Fitting an antibody to a bacterial carrier domain

An arginine on a short, serine-rich helix was the most distinctive residue of the site on this target, a bacterial carrier domain-containing protein. The binder was an antibody Fv, numbered here sequentially along each chain. All structures and outcomes below were computed rather than measured, and real binding may differ.

Target sequence: MNKDEILSKLTGIFREELDNDEIVLTPETTAEDVEEWDSLSHIQLIVAVEKAFGIRFTSSEIRSWNDVGEMIDSITSK

Starting antibody: VH: QVQLVQSGAEVKKPGASVKVSCKASGYTFTDYDMNWMRQAPGQGLEWMGWIATGTGRTKYADKFQGRVTFTLDTSISTAYMELSRLRSDDTAVYYCAREDDDLEAFDYWGQGTLVTVSS VL: DVVMTQSPLSLPVTLGQPASISCRSSQSLRNLYGEIVLHWYLQKPGQSPQLLIYKGSNRFSGVPDRFSGSGSGTDFTLKISRVEAEDVGVYYCMQTMQMPDTFGQGTKLEIK

A model of the two together, with the target as the first chain:
Amino acid sequence: MNKDEILSKLTGIFREELDNDEIVLTPETTAEDVEEWDSLSHIQLIVAVEKAFGIRFTSSEIRSWNDVGEMIDSITSK
Amino acid sequence: QVQLVQSGAEVKKPGASVKVSCKASGYTFTDYDMNWMRQAPGQGLEWMGWIATGTGRTKYADKFQGRVTFTLDTSISTAYMELSRLRSDDTAVYYCAREDDDLEAFDYWGQGTLVTVSS
Amino acid sequence: DVVMTQSPLSLPVTLGQPASISCRSSQSLRNLYGEIVLHWYLQKPGQSPQLLIYKGSNRFSGVPDRFSGSGSGTDFTLKISRVEAEDVGVYYCMQTMQMPDTFGQGTKLEIK
């Protein structure tokens, strides 16, 4: 799965979990850019991403991300 | 019997580079991420950065960004730290430590590698 | 960056007496799961650091029960109920809430 396909899949996950069909993700998107992305929804998003891609993130990976692009890099490395 | 064995002490001149190795044994290398710290003589511990042993992704502390590179050779369960453009204030003991995901802490540390930078 | 501040920086203690080391963080170390991501290490003279306490209060394997950790939010304490000669060294708190991971300055425990 290439990075564009991953980004598209992530966008769908974010829209479903945050109940907002207008979300548009880019590699530069941060939590500050998405109003519904807060500390509570962060857990929900991570679990949904792990389930959708069949992967597991370490706690250090999660705390390393500055933006969606770094999350995608973690996914592609799996 | 988890063990992290680091390469031996090094003496370098300013402007040179050093590469420290950290060989892991007693566990599955790619199951635990690796962190690098340093400790200047008489000083406290300083985090240098992290490498995901399963993916090779890295993060470096800002002060080392552009001078430090972490690499892996997973075929021999070994992590490497290379620090370039050395200065006298890079004199320190350098440590590797593995991170246990459940603990979110560094449970086992290498023995340390003294790097001395002097003209 | 999360700043970690330890006190005292020097702690002379009589053998057999209790000791207490404080660590304060510049922001909350409670993660999204309600866990405290604050850890304690001991560096004995001439040795590498060794993990004592993880996630605020959990003793690592092999650590004697005279060591205990407590606290929440931004204030944390490591206690030694009865100091032994082997407890000499420098104690560090460390956070793994966010990168860069940061340490306190260290507390040097000595027998007086």
């Amino acid at each position: 799965m290439n990075k564009d396909e991953i980004l598209s899949k992530l966008t769908g996950i974010f829209r479903e979990e945050l109940d907002n069909d207008e979300i548009v993700l880019t590699p530069e998107t941060t939590a500050e850019d998405v109003e519904e992305w807060d500390s509570l929804s962060h857990i929900q998003l991570i679990v949904a991403v792990e389930k959708a891609f069949g992967i597991r993130f370490t706690s250090s990976e999660i705390r390393s991300w500055n933006d969606v692009g770094e999350m995608i890099d973690s996914i592609t490395s799996k | 019997q988890v063990q992290l064995v680091q390469s031996g002490a090094e003496v370098k001149k300013p402007g040179a580079s050093v590469k420290v190795s950290c060989k892991a044994s007693g566990y599955t290398f790619t199951d635990y991420d690796m962190n690098w710290m340093r400790q200047a003589p008489g000083q406290g511990l300083e985090w240098m950065g992290w490498i995901a042993t399963g993916t090779g992704r890295t993060k470096y502390a800002d002060k080392f960004q552009g001078r430090v590179t972490f690499t892996l050779d997973t075929s021999i369960s070994t992590a490497y730290m290379e620090l370039s453009r050395l200065r006298s204030d890079d004199t320190a003991v350098y440590y590797c430590a593995r991170e246990d995901d459940d603990l979110e802490a560094f449970d086992y540390w290498g023995q340390g590698t003294l790097v001395t930078v002097s003209s | 960056d999360v700043v970690m501040t330890q006190s005292p920086l020097s702690l002379p203690v009589t053998l057999g007496q209790p000791a207490s080391i404080s660590c304060r963080s510049s922001q909350s170390l409670r993660n999204l799961y309600g866990e405290i991501v604050l850890h304690w290490y001991l560096q004995k003279p001439g040795q590498s650091p060794q993990l004592l306490i993880y996630k605020g209060s959990n003793r690592f394997s092999g650590v004697p029960d005279r060591f205990s950790g407590s606290g929440s939010g931004t204030d944390f304490t490591l206690k030694i109920s009865r100091v032994e000669a082997e407890d000499v060294g420098v104690y560090y708190c460390m956070q793994t809430m966010q990168m860069p991971d940061t340490f306190g300055q260290g507390t040097k425990l000595e027998i007086k």

At the start, that arginine, target Arg63, formed salt bridges with heavy-chain Glu99 and light-chain Asp101. The heavy chain covered the neighbouring serines, while the light chain reached across to target Ser39, His42 and Ile43.

The first design changed heavy-chain arginine 57 to lysine and heavy-chain aspartate 101 to glutamine. Arg57 had hydrogen-bonded to target Ser64 and Ser74, and Asp101 to target Ser59. In the model, binding moved downward relative to the start, which remained the current lead. Lys57 kept the Ser64 bond and paired with target Glu70, but Gln101 merely rested against target Thr58. Losing the bonds to Ser59 and Ser74 may have outweighed the gains.

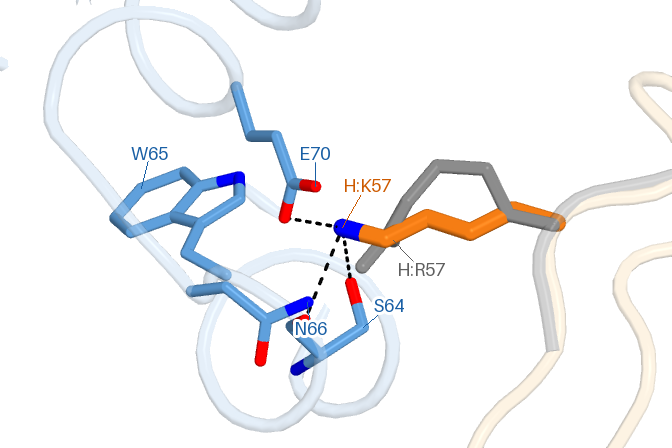
Heavy-chain arginine 57 (gray) to lysine (orange), with target Ser64, Trp65, Asn66 and Glu70 (blue) and the old binder laid onto the new pose. Throughout, dashed lines are the polar contacts of just the one model drawn; the text goes by what most predictions agree on, which may be fewer bonds.

The next design changed heavy-chain lysine 59 to threonine and light-chain methionine 99 to glutamine. Lys59 had bonded to the backbone of target Ser64 and paired with target Glu70; Met99 had lain against target Ser60, Arg63 and Ser64. This variant was predicted to bind far worse. It could not be placed reliably on the target, so contacts offered no explanation.

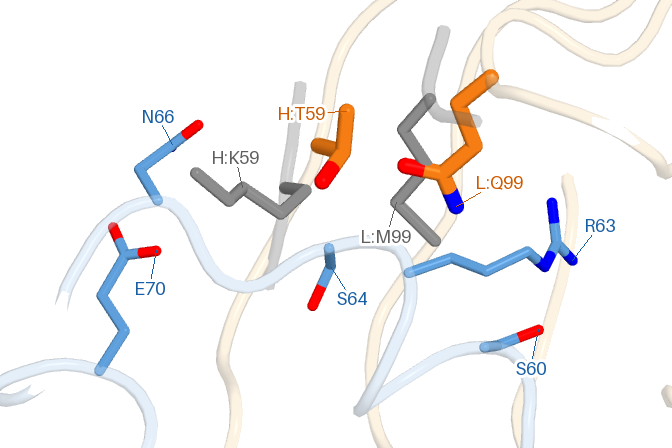
Light-chain methionine 99 to glutamine and heavy-chain lysine 59 to threonine, with target Ser60, Arg63, Ser64 and Glu70.

Heavy-chain arginine 57 to leucine was then combined with light-chain leucine 32 to aspartate. Arg57 had reached target Ser64, Asp73 and Ser74, and Leu32 had touched target Ser39, His42 and Ile43. Binding was expected to strengthen, and this design became the current lead. Leu57 lay against target Ser74 and Ser77, while Asp32 hydrogen-bonded to Ser39. Giving that hydroxyl a polar partner may have helped, although neither replacement was tested alone.

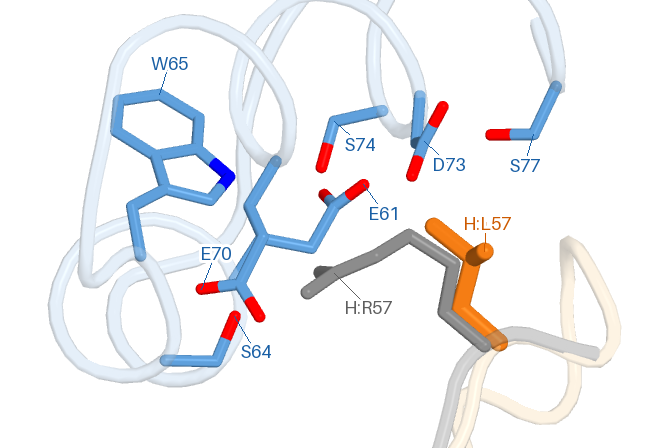
Heavy-chain arginine 57 to leucine, with target Ser64, Asp73, Ser74 and Ser77.

On that background came three light-chain replacements: tyrosine 33 to tryptophan, methionine 97 to leucine and methionine 99 to phenylalanine. Tyr33 had touched target Ile43, Met97 had grazed target Arg63, and Met99 had covered target Ser60, Arg63 and Ser64. In predicted binding this design outperformed the current lead, and all three were carried forward. Trp33 reached target Ile46 as well as Ile43, while Leu97 and Phe99 kept their predecessors' contacts. The larger ring plausibly buried more hydrophobic surface, though the gain belonged to the set, and came despite heavy-chain Glu99 losing its salt bridge.

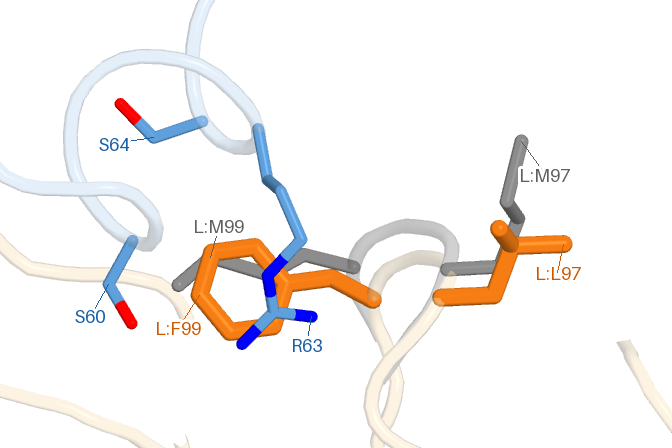
Light-chain methionine 99 to phenylalanine and methionine 97 to leucine, with target Ser60, Arg63 and Ser64.

The following design changed heavy-chain glutamate 99 to aspartate and heavy-chain aspartate 101 to serine. Glu99 had bonded to target Ser60, and Asp101 had touched target Thr58 and bonded to target Ser59. The prediction looked like an improvement, making this the current lead. Asp99 kept the Ser60 bond, Ser101 bonded to Ser59 through both backbone and side chain, and heavy-chain Asp33 gained a bond to Thr58, though close to the like charge of target Glu61. Shorter side chains and less charge may have let the loop settle more comfortably.

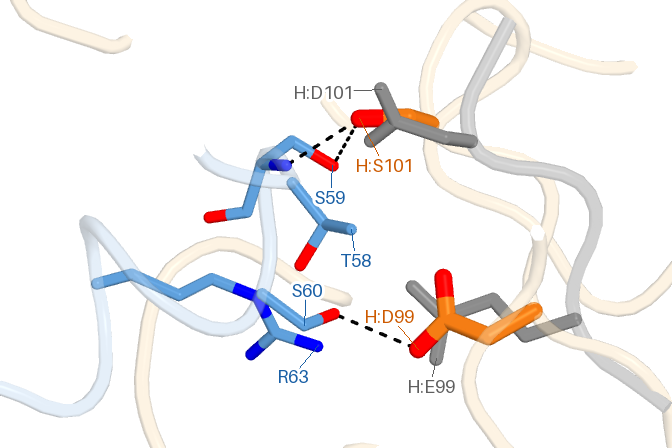
Heavy-chain aspartate 101 to serine and glutamate 99 to aspartate, with target Thr58, Ser59, Ser60 and Arg63.

Next, heavy-chain aspartate 33 to glycine accompanied heavy-chain aspartate 99 to glutamate. The old residues had bonded to target Thr58 and Ser60, respectively. The modelled complex was far weaker. Glu99 still bonded to Ser60, but Gly33 made no lasting contact, and heavy-chain Lys59 lost its salt bridge. Since earlier leads had tolerated Glu99, the missing side chain at 33 was the likelier cause.

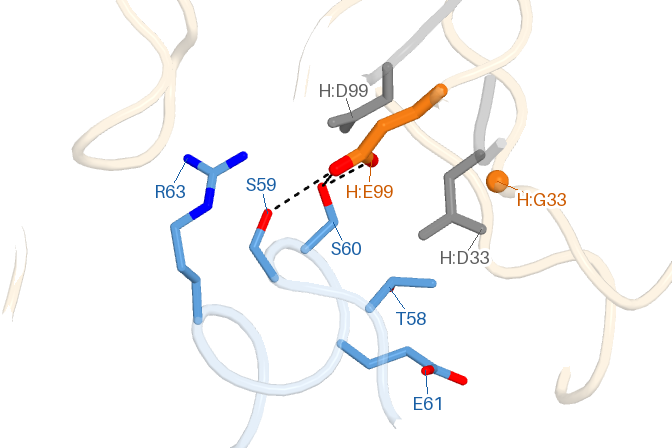
Heavy-chain aspartate 99 to glutamate and aspartate 33 to glycine, with target Thr58, Ser60, Glu61 and Arg63.

Another design paired heavy-chain serine 101 to aspartate with light-chain glutamine 98 to glutamate. Ser101 had bonded to target Ser59, whereas Gln98 had only brushed target Arg63. Computed binding fell sharply from the current lead. Asp101 recovered its earlier contacts and Glu98 stayed peripheral, but heavy-chain Asp33 and Ala52 no longer rested on target Thr58 and Glu61. Extra negative charge may have been unwelcome against an already acidic target.

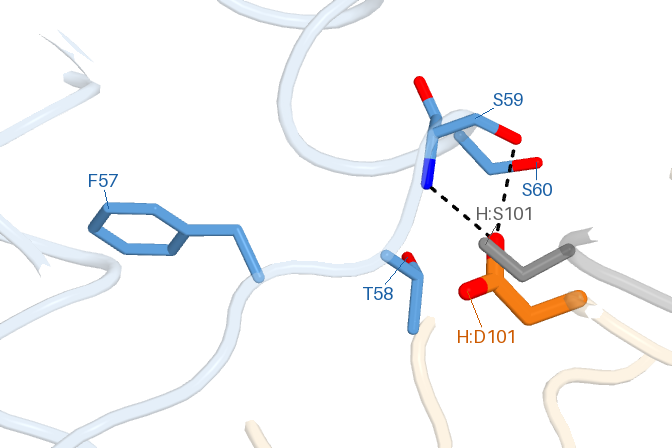
Heavy-chain serine 101 to aspartate, with target Phe57, Thr58, Ser59 and Ser60.

Heavy-chain aspartate 33 to histidine was tried with heavy-chain lysine 59 to glutamine. Asp33 had bonded to target Thr58, and Lys59 had held target Ser64 and Glu70. By prediction, the variant bound far worse. No dependable arrangement emerged, though a neutral glutamine could not have preserved the salt bridge.

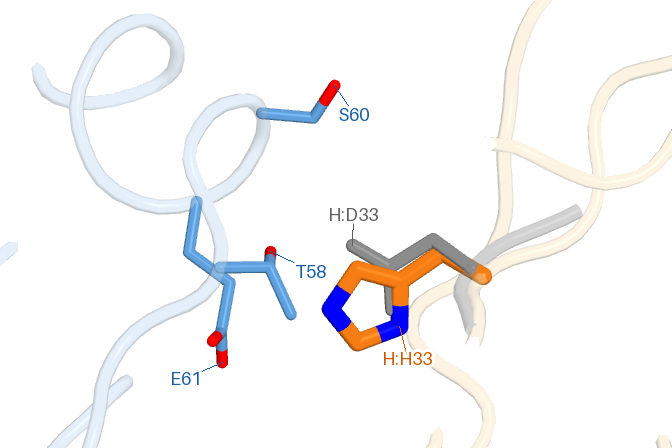
Heavy-chain aspartate 33 to histidine, laid onto the earlier design's pose, with target Thr58, Ser60 and Glu61.

The next replacements were heavy-chain aspartate 31 to arginine, light-chain aspartate 32 to glycine and light-chain threonine 96 to valine. Asp32 had bonded to target Ser39, while Asp31 and Thr96 had skimmed target Thr58 and Arg63. Binding was expected to weaken greatly. Arg31 found no steady partner, Val96 stayed marginal, and Gly32 lost the Ser39 bond, a plausible but unisolated cause.

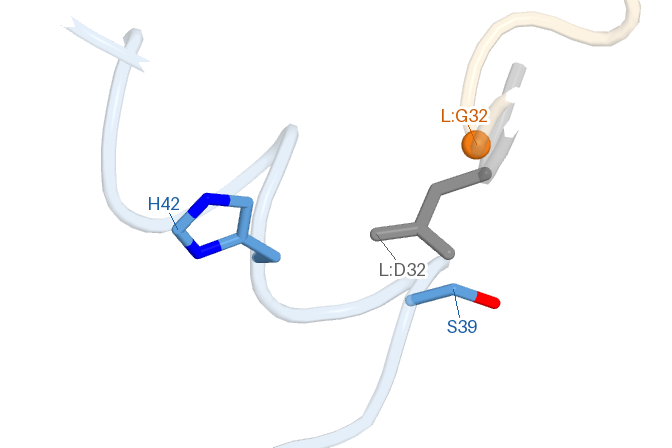
Light-chain aspartate 32 to glycine, with target Ser39 and His42.

Heavy-chain leucine 57 to glutamine then came with heavy-chain aspartate 99 to tyrosine. In the current lead, Leu57 lay against target Asp73 and Asp99 bonded to target Ser60. Predicted binding underperformed that lead by a wide margin. The geometry was uncertain, so crowding by the bulky tyrosine remained a conjecture.

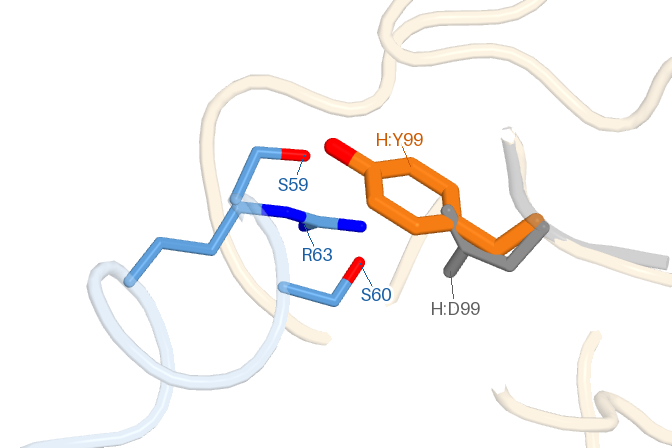
Heavy-chain aspartate 99 to tyrosine, laid onto the earlier design's pose, with target Ser59, Ser60 and Arg63.

A further design changed heavy-chain aspartate 33 to asparagine and light-chain aspartate 101 to glutamate. The former had bonded to target Thr58, and the latter had paired with target Arg63. In the model, this looked like a large step backward. No trustworthy complex was obtained, hinting that charge at the first position or reach at the second mattered.

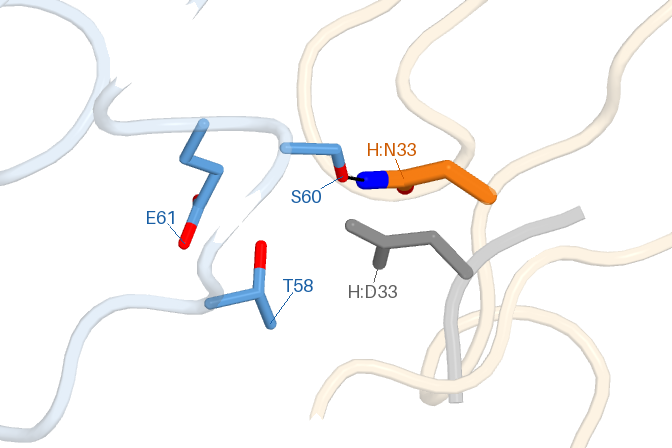
Heavy-chain aspartate 33 to asparagine, with target Thr58, Ser60 and Glu61.

Heavy-chain glutamate 104 to leucine was combined with light-chain aspartate 32 to alanine. Glu104 had rested on target Ser59, and Asp32 had bonded to target Ser39. The computed complex was much weaker. Its structure was unresolved, but both replacements removed polar groups beside serines, which may have contributed.

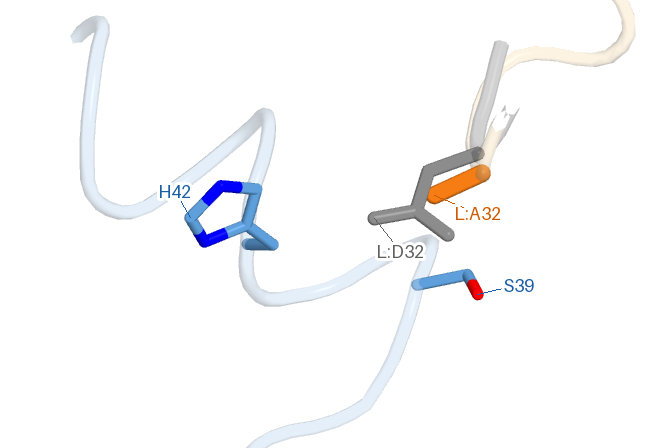
Light-chain aspartate 32 to alanine, laid onto the earlier design's pose, with target Ser39 and His42.

Heavy-chain glutamate 104 to leucine was also paired with heavy-chain aspartate 33 to glutamate, altering the neighbours of target Ser59 and Thr58. Modelled binding moved steeply downward. With no reliable placement, the longer acid at 33 could not be judged apart from the leucine.

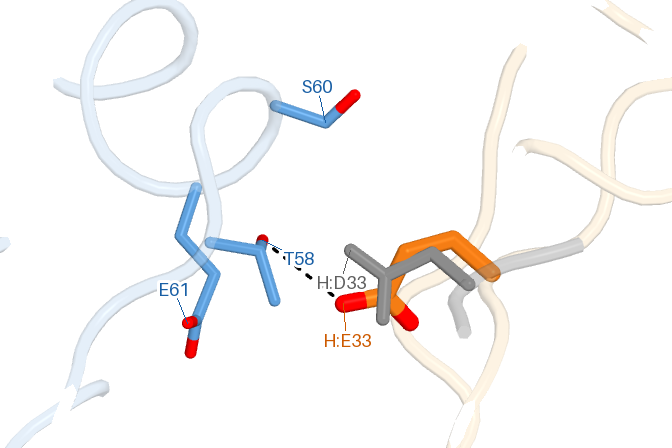
Heavy-chain aspartate 33 to glutamate, with target Thr58, Ser60 and Glu61.

Then came heavy-chain aspartate 33 to serine and light-chain aspartate 101 to tryptophan, replacing partners of target Thr58 and Arg63. The variant was predicted to bind much less well. Its contacts could not be assigned, although tryptophan offered the arginine no countercharge.

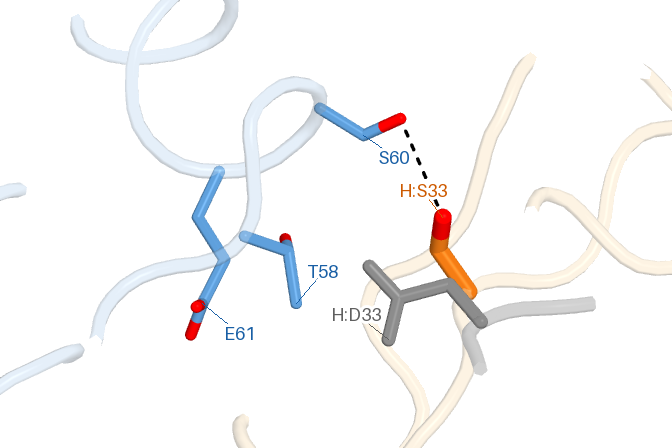
Heavy-chain aspartate 33 to serine, with target Thr58, Ser60 and Glu61.

Another design changed heavy-chain lysine 59 to valine and heavy-chain aspartate 99 to glycine. Lys59 had engaged target Ser64 and Glu70, and Asp99 target Ser60. The hold on the target was expected to loosen greatly. The antibody adopted a different pose, with Val59 grazing target His42 and Ile43 and Gly99 lacking a steady contact. The lost polar bonds had perhaps helped set its orientation.

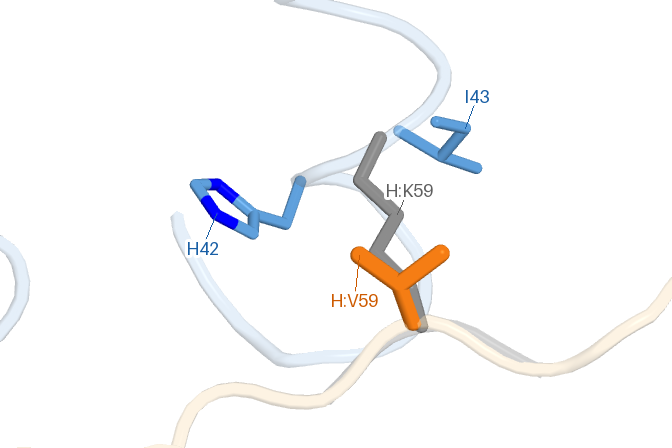
Heavy-chain lysine 59 to valine, with target His42 and Ile43 and the old binder laid onto the new pose.

Heavy-chain tryptophan 50 to leucine was tried with light-chain aspartate 32 to leucine. Trp50 had spanned target Ser60, Glu61 and Ser64, and Asp32 had bonded to target Ser39. Computed binding fell far short of the current lead, and no clear pose emerged. Because the starting antibody had accommodated Leu32, loss of the broad ring was the likelier cause.

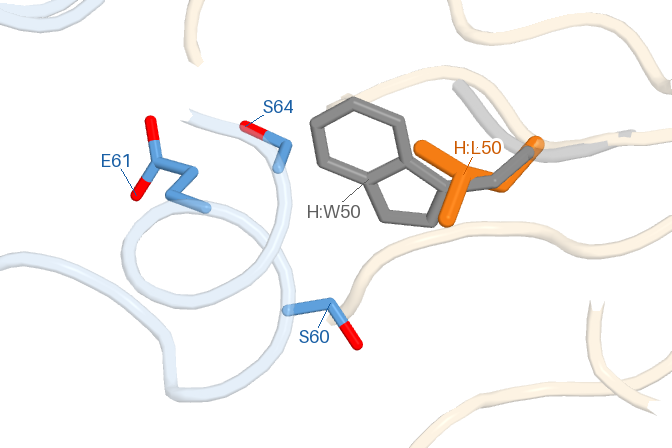
Heavy-chain tryptophan 50 to leucine, laid onto the earlier design's pose, with target Ser60, Glu61 and Ser64.

Heavy-chain aspartate 33 to tyrosine was joined with heavy-chain serine 101 to asparagine. The old residues had bonded to target Thr58 and Ser59. The prediction looked like a major setback. No dependable contacts were available to explain it, though both side chains had grown.

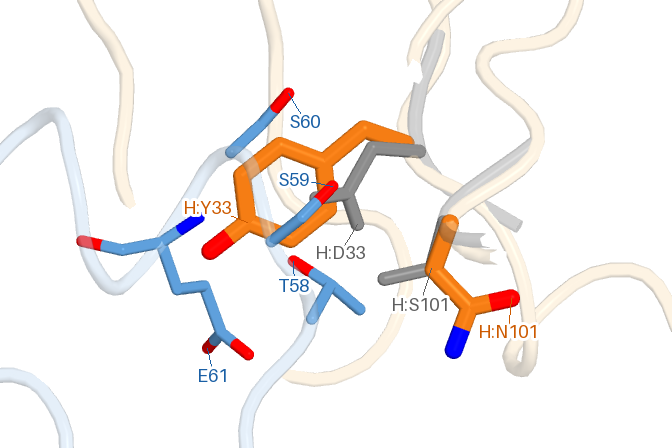
Heavy-chain aspartate 33 to tyrosine and serine 101 to asparagine, laid onto the earlier design's pose, with target Thr58, Ser59, Ser60 and Glu61.

The best design overall was the fifth, carrying heavy-chain Leu57, Asp99 and Ser101 with light-chain Asp32, Trp33, Leu97 and Phe99. It was predicted to bind far better than the start, through a confidently modelled interface.

Final antibody: VH: QVQLVQSGAEVKKPGASVKVSCKASGYTFTDYDMNWMRQAPGQGLEWMGWIATGTGLTKYADKFQGRVTFTLDTSISTAYMELSRLRSDDTAVYYCARDDSDLEAFDYWGQGTLVTVSS VL: DVVMTQSPLSLPVTLGQPASISCRSSQSLRNDWGEIVLHWYLQKPGQSPQLLIYKGSNRFSGVPDRFSGSGSGTDFTLKISRVEAEDVGVYYCMQTLQFPDTFGQGTKLEIK

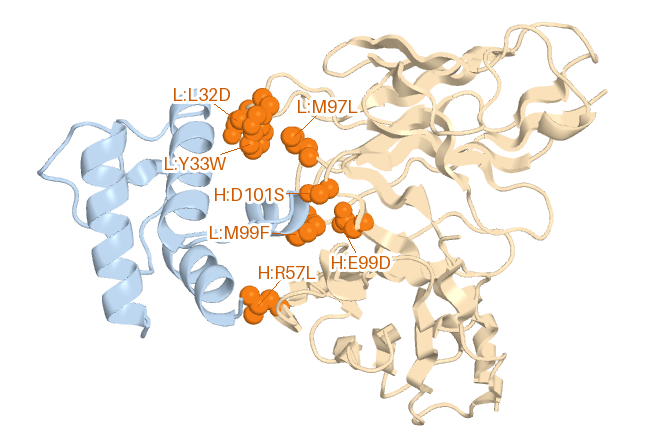
The whole final complex, with the target pale blue, the binder pale orange and side chains that differ from the start as orange spheres.

The predictions favored short polar side chains against target Thr58, Ser59 and Ser60, supplied by heavy-chain Asp33, Ser101 and Asp99, with heavy-chain Glu104 alongside and light-chain Asp32 at target Ser39. They favored complementary charges, with light-chain Asp101 at target Arg63 and heavy-chain Lys59 at target Glu70. Larger nonpolar groups provided the packing: heavy-chain Trp50 and light-chain Phe99 over the serine-rich helix, light-chain Trp33 on target Ile43, Ile46 and Ile62, and heavy-chain Leu57 beside target Asp73.

They disfavored designs that replaced heavy-chain Asp33, Trp50, Lys59 or Glu104, or light-chain Asp32 or Asp101, and those that enlarged heavy-chain Asp99 or Ser101. Because replacements always came in groups, these preferences were better supported as a pattern than at any single position.